Side-chain edits in a minibinder designed against a Paenibacillus GRAM domain

The target is a GRAM domain-containing protein from Paenibacillus, and the sequence used may represent a single domain of it.

Target sequence: MSWIAAQSYYKVERILTGTEMKAVKEPRQMLLYDGHLQTKRRSFPLDEVHDLSFRPMGEEGGILYVHTGHGVYAYTVPEDPAAFIEIFKQHTEAK

The binder is a helical miniprotein of 78 residues.

Starting design: MKKKEKLKRLVLNYLKDALSATSNKKAKAKIKYAIKQFIKYFEKGDKRKVAEVVLSFVPNSEDEEASEILEALKEFLQ

In silico complex, binder last:
């Protein structure tokens, strides 16, 4: 099965080392398939995804939100995911 | 800051930020409902219902903010 579009995101984890909190970023991909949106830990059937939206943070990246009937999932993205969101919207609106 | 006020701040900030980021009516309605349910049970002191709302609308630990919320929830429930 091949994906239609891909969006990079990070799993962000804060770890305590001595007296310091450090952020550790693990690179991951969000993949849009014909019928579902796939992340490392979760598959979202597209009929359960109401919207993908973006909140800019800082200069380049921010938070990509996956809005579902079962909650709002947040993903830290390195760059504005506008192209990925547009592909998702065109794909789901064609139905 | 008290444990319960920390949870309230983190949950409401998460939901309000997500609300402001979408123009989709269905997504907005879900978030507004979640905010109302959270406030309702938080004000009542119903820890079980607060946990149900948080776990239903603020998912797992792939994101730093969600991870902070889940940790604050654990502290709130203790």
């Amino acid at each position: 099965m091949s994906w239609i579009a891909a969006q990079s995101y990070y799993k962000v984890e804060r770890i305590l080392t001595g007296t310091e909190m450090k952020a550790v970023k693990e690179p991951r991909q969000m993949l849009l398939y014909d019928g579902h949106l796939q992340t490392k830990r979760r598959s979202f059937p597209l009929d359960e995804v109401h919207d993908l939206s973006f909140r800019p943070m800082g200069e380049e990246g921010g938070i990509l939100y996956v809005h579902t009937g079962h909650g709002v999932y947040a993903y830290t993205v390195p760059e504005d995911p506008a192209a990925f969101i547009e592909i998702f919207k065109q794909h789901t609106e064609a139905k | 800051m008290k444990k319960k006020e920390k949870l309230k701040r983190l949950v409401l900030n998460y939901l309000k930020d997500a609300l402001s980021a979408t123009s989709n009516k269905k997504a907005k309605a879900k978030i507004k409902y979640a905010i109302k349910q959270f406030i309702k049970y938080f004000e009542k002191g119903d820890k079980r219902k607060v946990a149900e709302v948080v776990l239903s609308f603020v998912p797992n630990s792939e994101d730093e903010e969600a991870s902070e919320i889940l940790e604050a929830l654990k502290e709130f429930l203790q």

The site consists mainly of target strands, which carry His50, Asp51, Ser53, Arg55, Tyr65, His67 and the stretch from Val72 to Thr76, with Tyr9, Arg28 and the loop residue Arg41 alongside. All structures and binding effects described here are inferred by computation, not observed in experiments. Each trial edits the binder and is compared with the working design, the best so far, which changes only when edits are said to be kept.

The first trial combines Asn24Arg with Glu64Gln and is predicted to diminish binding sharply. In the loop after the binder's first helix, Arg24 retains the asparagine's hydrogen bond to the backbone of target His50. It adds a salt bridge to target Glu93 but brings positive charge close to target Lys89. Gln64, in the fourth helix, loses the salt bridge to target Arg14. Either electrostatic change could contribute.

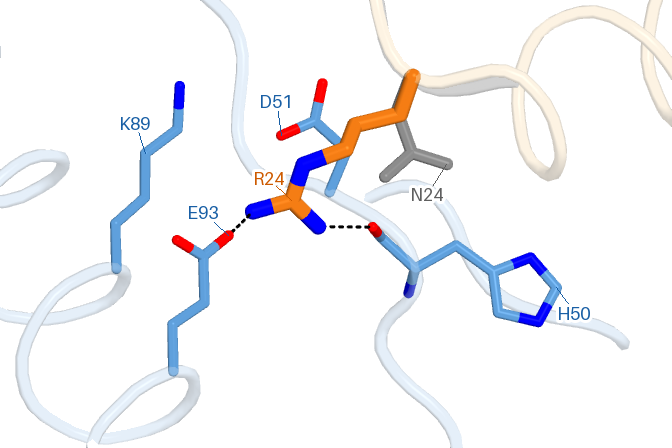
Asn24Arg beside target His50, Asp51, Lys89 and Glu93, with the old side chain in gray, the new one in orange and target residues in blue. Dashes in these pictures mark polar contacts in a single prediction; a bond that most other predictions lack is treated as absent in the text.

Tyr14Phe and Asp17Glu, both in the first helix, are together expected to hurt. Glu17 preserves the salt bridge to target Arg55. Phe14 still rests on target Ala74 but lacks the hydroxyl that bonded to the backbone of target Val72, making that lost bond the likelier cause.

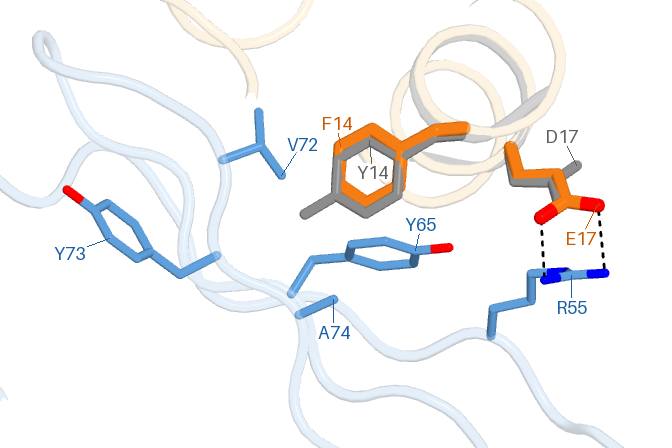
Tyr14Phe and Asp17Glu with target Arg55, Tyr65, Val72, Tyr73 and Ala74.

With Ala27Leu and Pro59Arg, the design is far less likely to bind, by the model, and no reliable complex emerges. Binder Ala27, in the second helix, lies against target His67, while the loop residue Pro59 lies against target Val72 and Tyr73. Larger side chains may not fit, and removing proline may also loosen the loop.

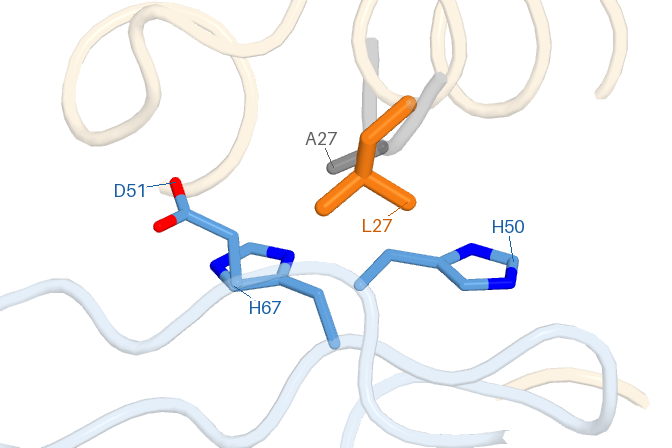
Ala27Leu near target His50, Asp51 and His67.

Pairing Ala18Leu with Glu62Lys is predicted to impair binding severely. The variant's placement is uncertain, so only the original contacts offer clues. Binder Ala18, in the first helix, meets target Tyr65. Binder Glu62, in the loop before the fourth helix, hydrogen-bonds to target Tyr9 and Thr39 and forms a salt bridge with target Arg28. With target Arg41 also adjacent, a lysine would probably be repelled.

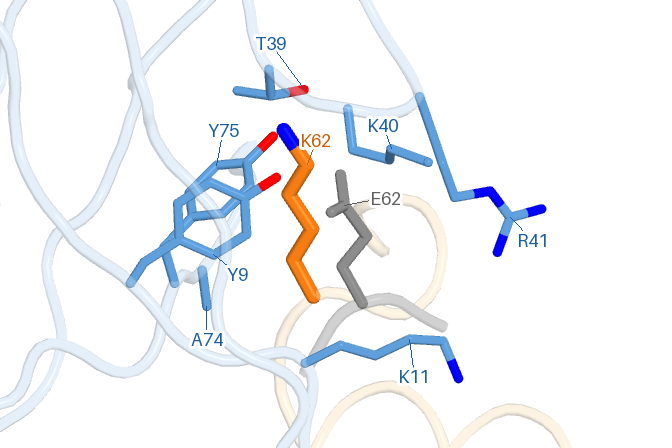
Glu62Lys, overlaid on the earlier design's pose, among target Tyr9, Lys11, Thr39 and Arg41.

Asn24Arg returns alongside Glu62Asp, and the pair is expected to hurt considerably. Arg24 now forms a salt bridge with target Asp51 but again approaches target Lys89. Asp62 keeps the salt bridge to target Arg28 while losing the hydrogen bonds to target Tyr9 and Thr39. The charge is conserved, so the shorter reach of aspartate may matter.

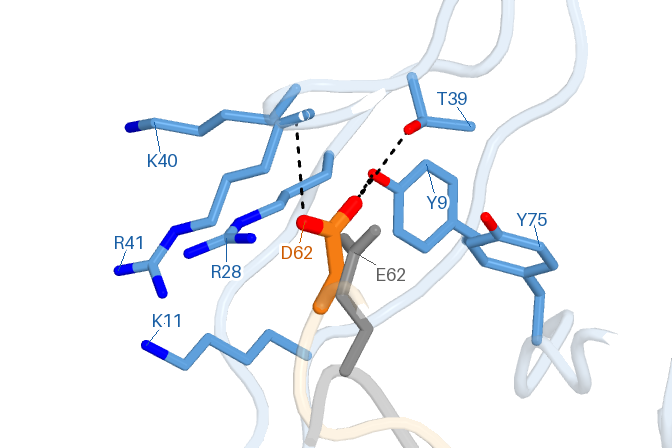
Glu62Asp with target Tyr9, Arg28, Thr39, Arg41 and Tyr75.

Ala18Tyr together with Phe57Leu is predicted to diminish binding greatly, leaving no dependable pose. Tyrosine puts a bulky ring where a methyl group met target Tyr65. Binder Phe57, in the third helix, bonds to target Val72 backbone to backbone. Leucine could make the same bond in principle, so any harm from that edit would probably be indirect.

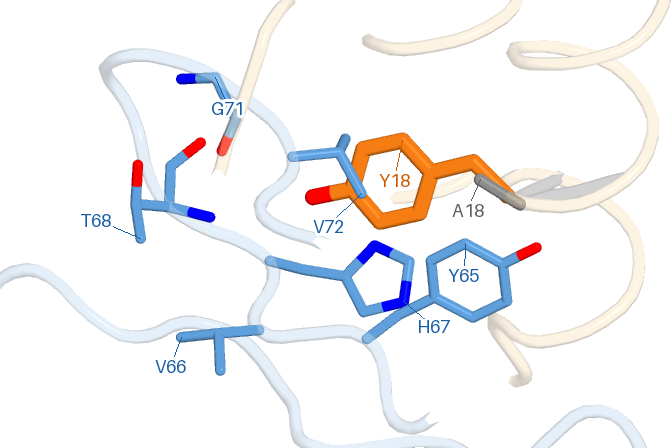
Ala18Tyr, overlaid on the earlier design's pose, near target Tyr65, His67 and Val72.

A design carrying Thr22Ser and Glu62Asp is much less likely to bind, by the model. The loop residue Ser22 still hydrogen-bonds to target Asp51 but, lacking threonine's methyl group, no longer contacts target His67. Asp62 here bonds to target Tyr9 and pairs with target Arg28 and Arg41, yet misses target Thr39 and Tyr75. Binder Lys30 also loses its bond to the backbone of target Gly69. Both aspartate variants thus fare poorly despite keeping a salt bridge.

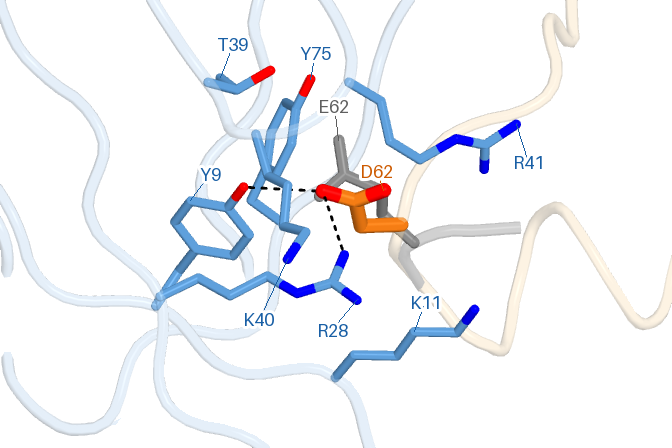
Glu62Asp among target Tyr9, Arg28, Thr39, Arg41 and Tyr75.

Ser56Val with Glu64Val is predicted to leave binding about the same. Either residue at binder position 56, in the third helix, only grazes target His70 and Gly71. Val64 stays against target Val12 and Arg14 without the salt bridge. That bridge therefore seems dispensable, which shifts suspicion in the first trial toward Asn24Arg.

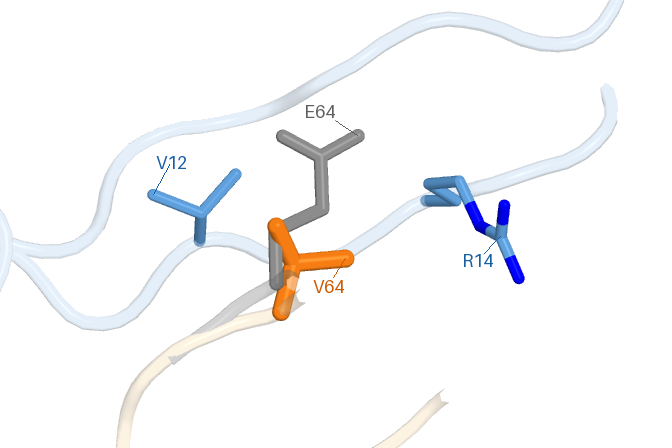
Glu64Val beside target Val12 and Arg14.

The next trial, Asp17Asn with Asp63Asn, is predicted to improve binding. Asn17 remains against target Arg55 but gives up the salt bridge. The loop residue Asn63 keeps the aspartate's contact with target Ala74 and hydrogen bond to target Thr76, and binder Tyr14 gains a bond to the backbone of target Ala74. Neutral amides may be cheaper to bury than carboxylates, although neither edit can be credited alone. Both are kept in the working design.

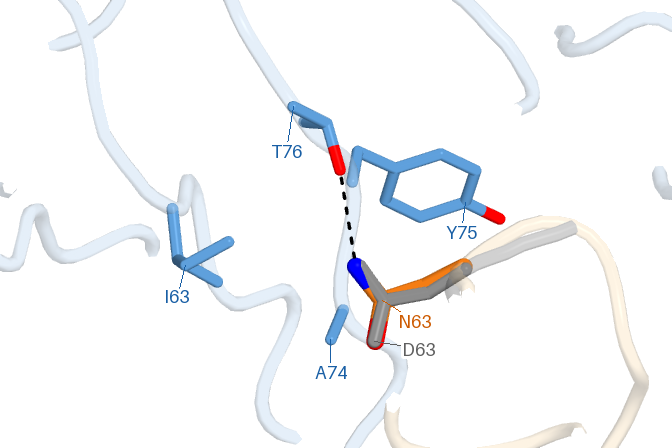
Asp63Asn with target Ile63, Ala74, Tyr75 and Thr76.

Ala18Gln and Lys26Ile are expected to hurt badly, and the model cannot place the variant with confidence. Glutamine brings a longer, polar side chain to alanine's spot against target Tyr65. Isoleucine replaces a flexible lysine in the second helix that lay against target His50. The failure adds to the doubts about changing binder Ala18.

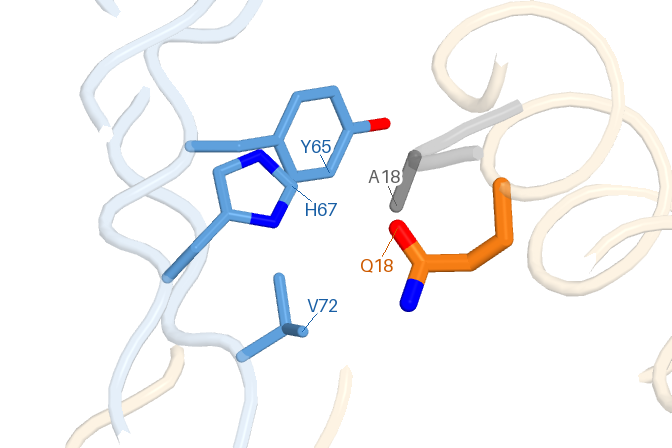
Ala18Gln near target Tyr65, His67 and Val72.

A large drop in binding is predicted for Ala21Lys with Glu64Tyr, again without a trustworthy complex. Binder Ala21, late in the first helix, touches target Tyr65 and bonds through its backbone to target Ser53. Lysine there could be repelled by nearby target Arg55. Tyr64 adds bulk beside target Val12 and removes the charge that paired with target Arg14.

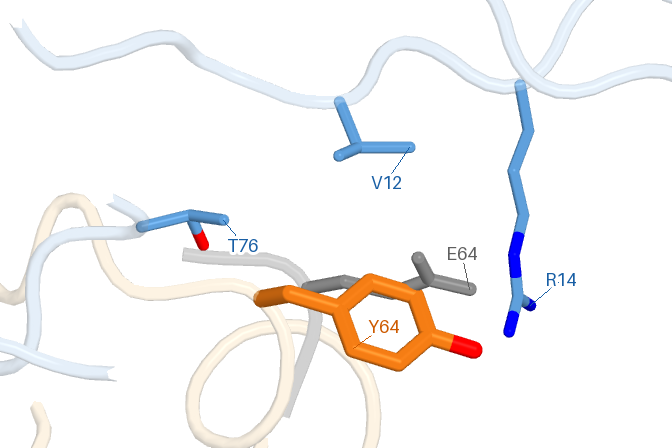
Glu64Tyr, overlaid on the earlier design's pose, with target Val12, Arg14 and Thr76.

Ala21Ile combined with Glu64Gln is predicted to impair binding. Ile21 spreads across target Ser53, Phe54, Arg55 and Tyr65 but loses the backbone hydrogen bond, and Gln64 forfeits the salt bridge to target Arg14. New contacts appear elsewhere, including binder Tyr14 against target Val72, so a broader contact surface does not guarantee a better prediction.

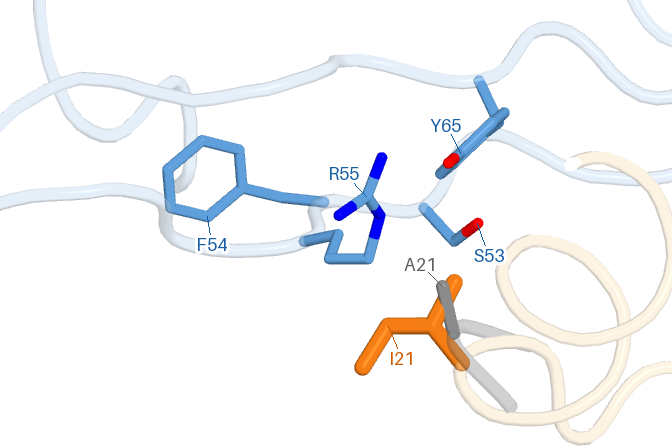
Ala21Ile with target Ser53, Phe54, Arg55 and Tyr65.

With Ala18Met and Ile31Leu, the binder is far less likely to bind, by the model, which finds no convincing arrangement. Binder Ile31, in the second helix, rests on target Val72, and leucine changes its shape. Methionine is flexible and hydrophobic, yet this variant fares like the others with a larger residue facing target Tyr65.

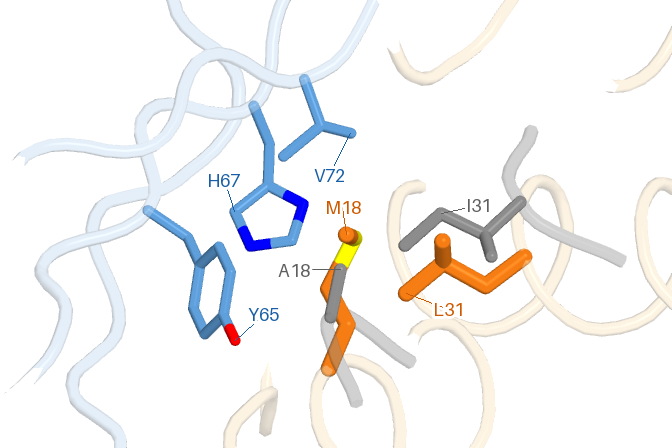
Ala18Met and Ile31Leu near target Tyr65, His67 and Val72.

Lys32Arg and Ala66Val are together predicted to boost binding. Neither lysine nor arginine at position 32, in the second helix, contacts the target consistently, and Val66, in the fourth, only brushes target Ala74. Binder Ser61 gains a hydrogen bond to the backbone of that alanine as binder Tyr14 loses its own, and binder Glu62 lets go of target Thr39 and Tyr75. These contacts do not readily explain the gain. Both edits are kept.

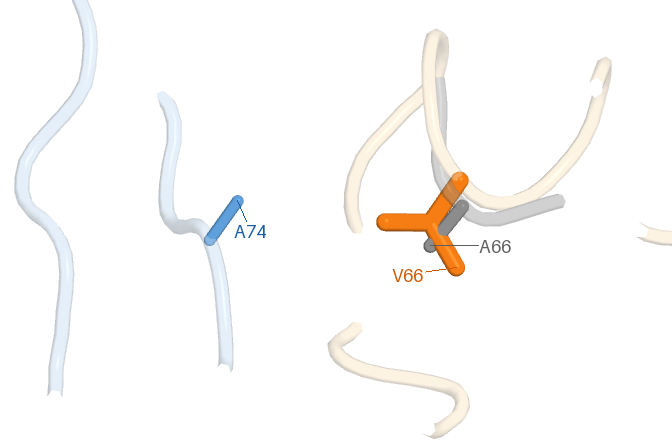
Ala66Val beside target Ala74.

Ala18Ser with Ala21Arg is expected to hurt greatly and yields no reliable pose. Both binder alanines lay against target Tyr65. Arginine, like lysine earlier, would bring positive charge near target Arg55. Serine is small, so crowding is a weak explanation at position 18; its polarity may be unwelcome, or the arginine may account for the loss.

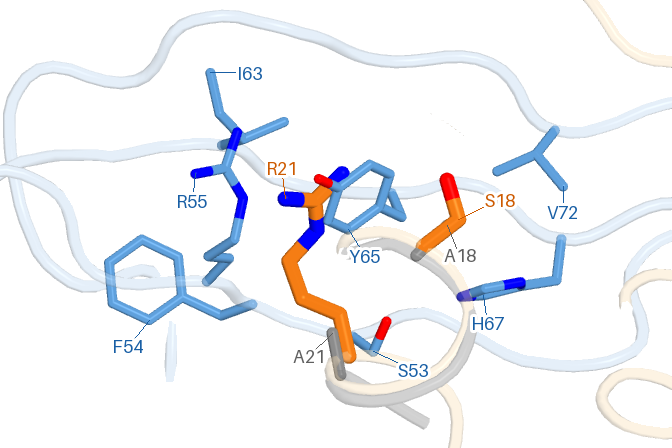
Ala21Arg and Ala18Ser, overlaid on the earlier design's pose, with target Ser53, Arg55, Tyr65 and His67.

Little change in binding is predicted for Ala21Val with Lys26Glu. Val21 trades the backbone bond to target Ser53 for wider contact with target Ser53, Phe54 and Arg55, while staying on target Tyr65. Glu26 still lies against target His50, suggesting that this position does not need a positive charge.

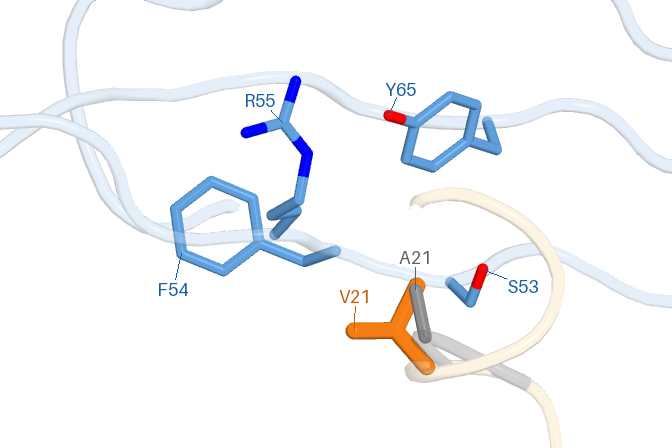
Ala21Val with target Ser53, Phe54, Arg55 and Tyr65.

Ala21Leu and Lys26Gln are expected to make no appreciable difference. Leu21 contacts target Arg55 and Tyr65 without the backbone bond, and Gln26 adds a hydrogen bond to target His50. Binder Tyr14 gains contact with target Tyr65 and Val72, whereas binder Ala18 leaves target Tyr65 and binder Glu62 leaves target Tyr9. The gains and losses may cancel.

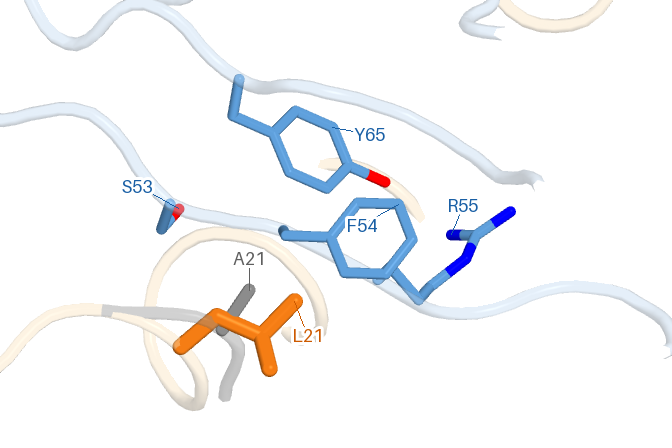
Ala21Leu with target Ser53, Phe54, Arg55 and Tyr65.

The best design overall carries Asp17Asn, Lys32Arg, Asp63Asn and Ala66Val. Its interface is modelled with confidence, and it is predicted to bind far better than the starting design.

Final design: MKKKEKLKRLVLNYLKNALSATSNKKAKAKIRYAIKQFIKYFEKGDKRKVAEVVLSFVPNSENEEVSEILEALKEFLQ

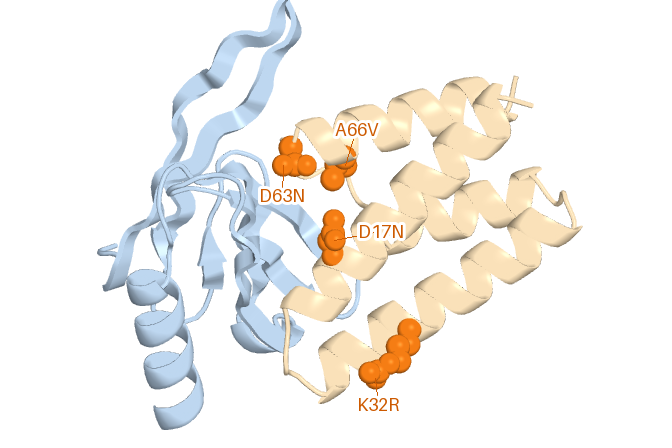
The whole final complex, with the target in pale blue, the binder in pale orange and side chains that differ from the start as orange spheres.

Because the edits come in pairs, preferences at single positions remain inferences. The predictions favor a binder that lies close against the target's strands, with alanine at position 18 facing target Tyr65; every variant replacing it fares far worse. Binder position 21 can accept valine or leucine, with no predicted advantage over alanine. Along the target stretch from Val72 to Thr76, the favored design uses the hydroxyl of binder Tyr14, the backbone of Phe57, and hydrogen bonds from Ser61 and Asn63, with Ile31 and Pro59 providing nonpolar contact. Around target His50, Asp51 and His67, it retains the compact binder residues Thr22, Asn24 and Ala27.

The charge most clearly favored is a full-length glutamate at binder position 62, facing target Arg28 and Arg41. Binder Glu65 pairs with target Arg55 but is untested, while the salt bridges from positions 17 and 64 appear expendable. The asparagines at binder positions 17 and 63 are favored as a pair, as are Arg32 and Val66. The predictions argue against substituting binder Ala18, shortening Glu62, removing the Tyr14 hydroxyl, or placing positive charge at binder positions 21, 24 or 62.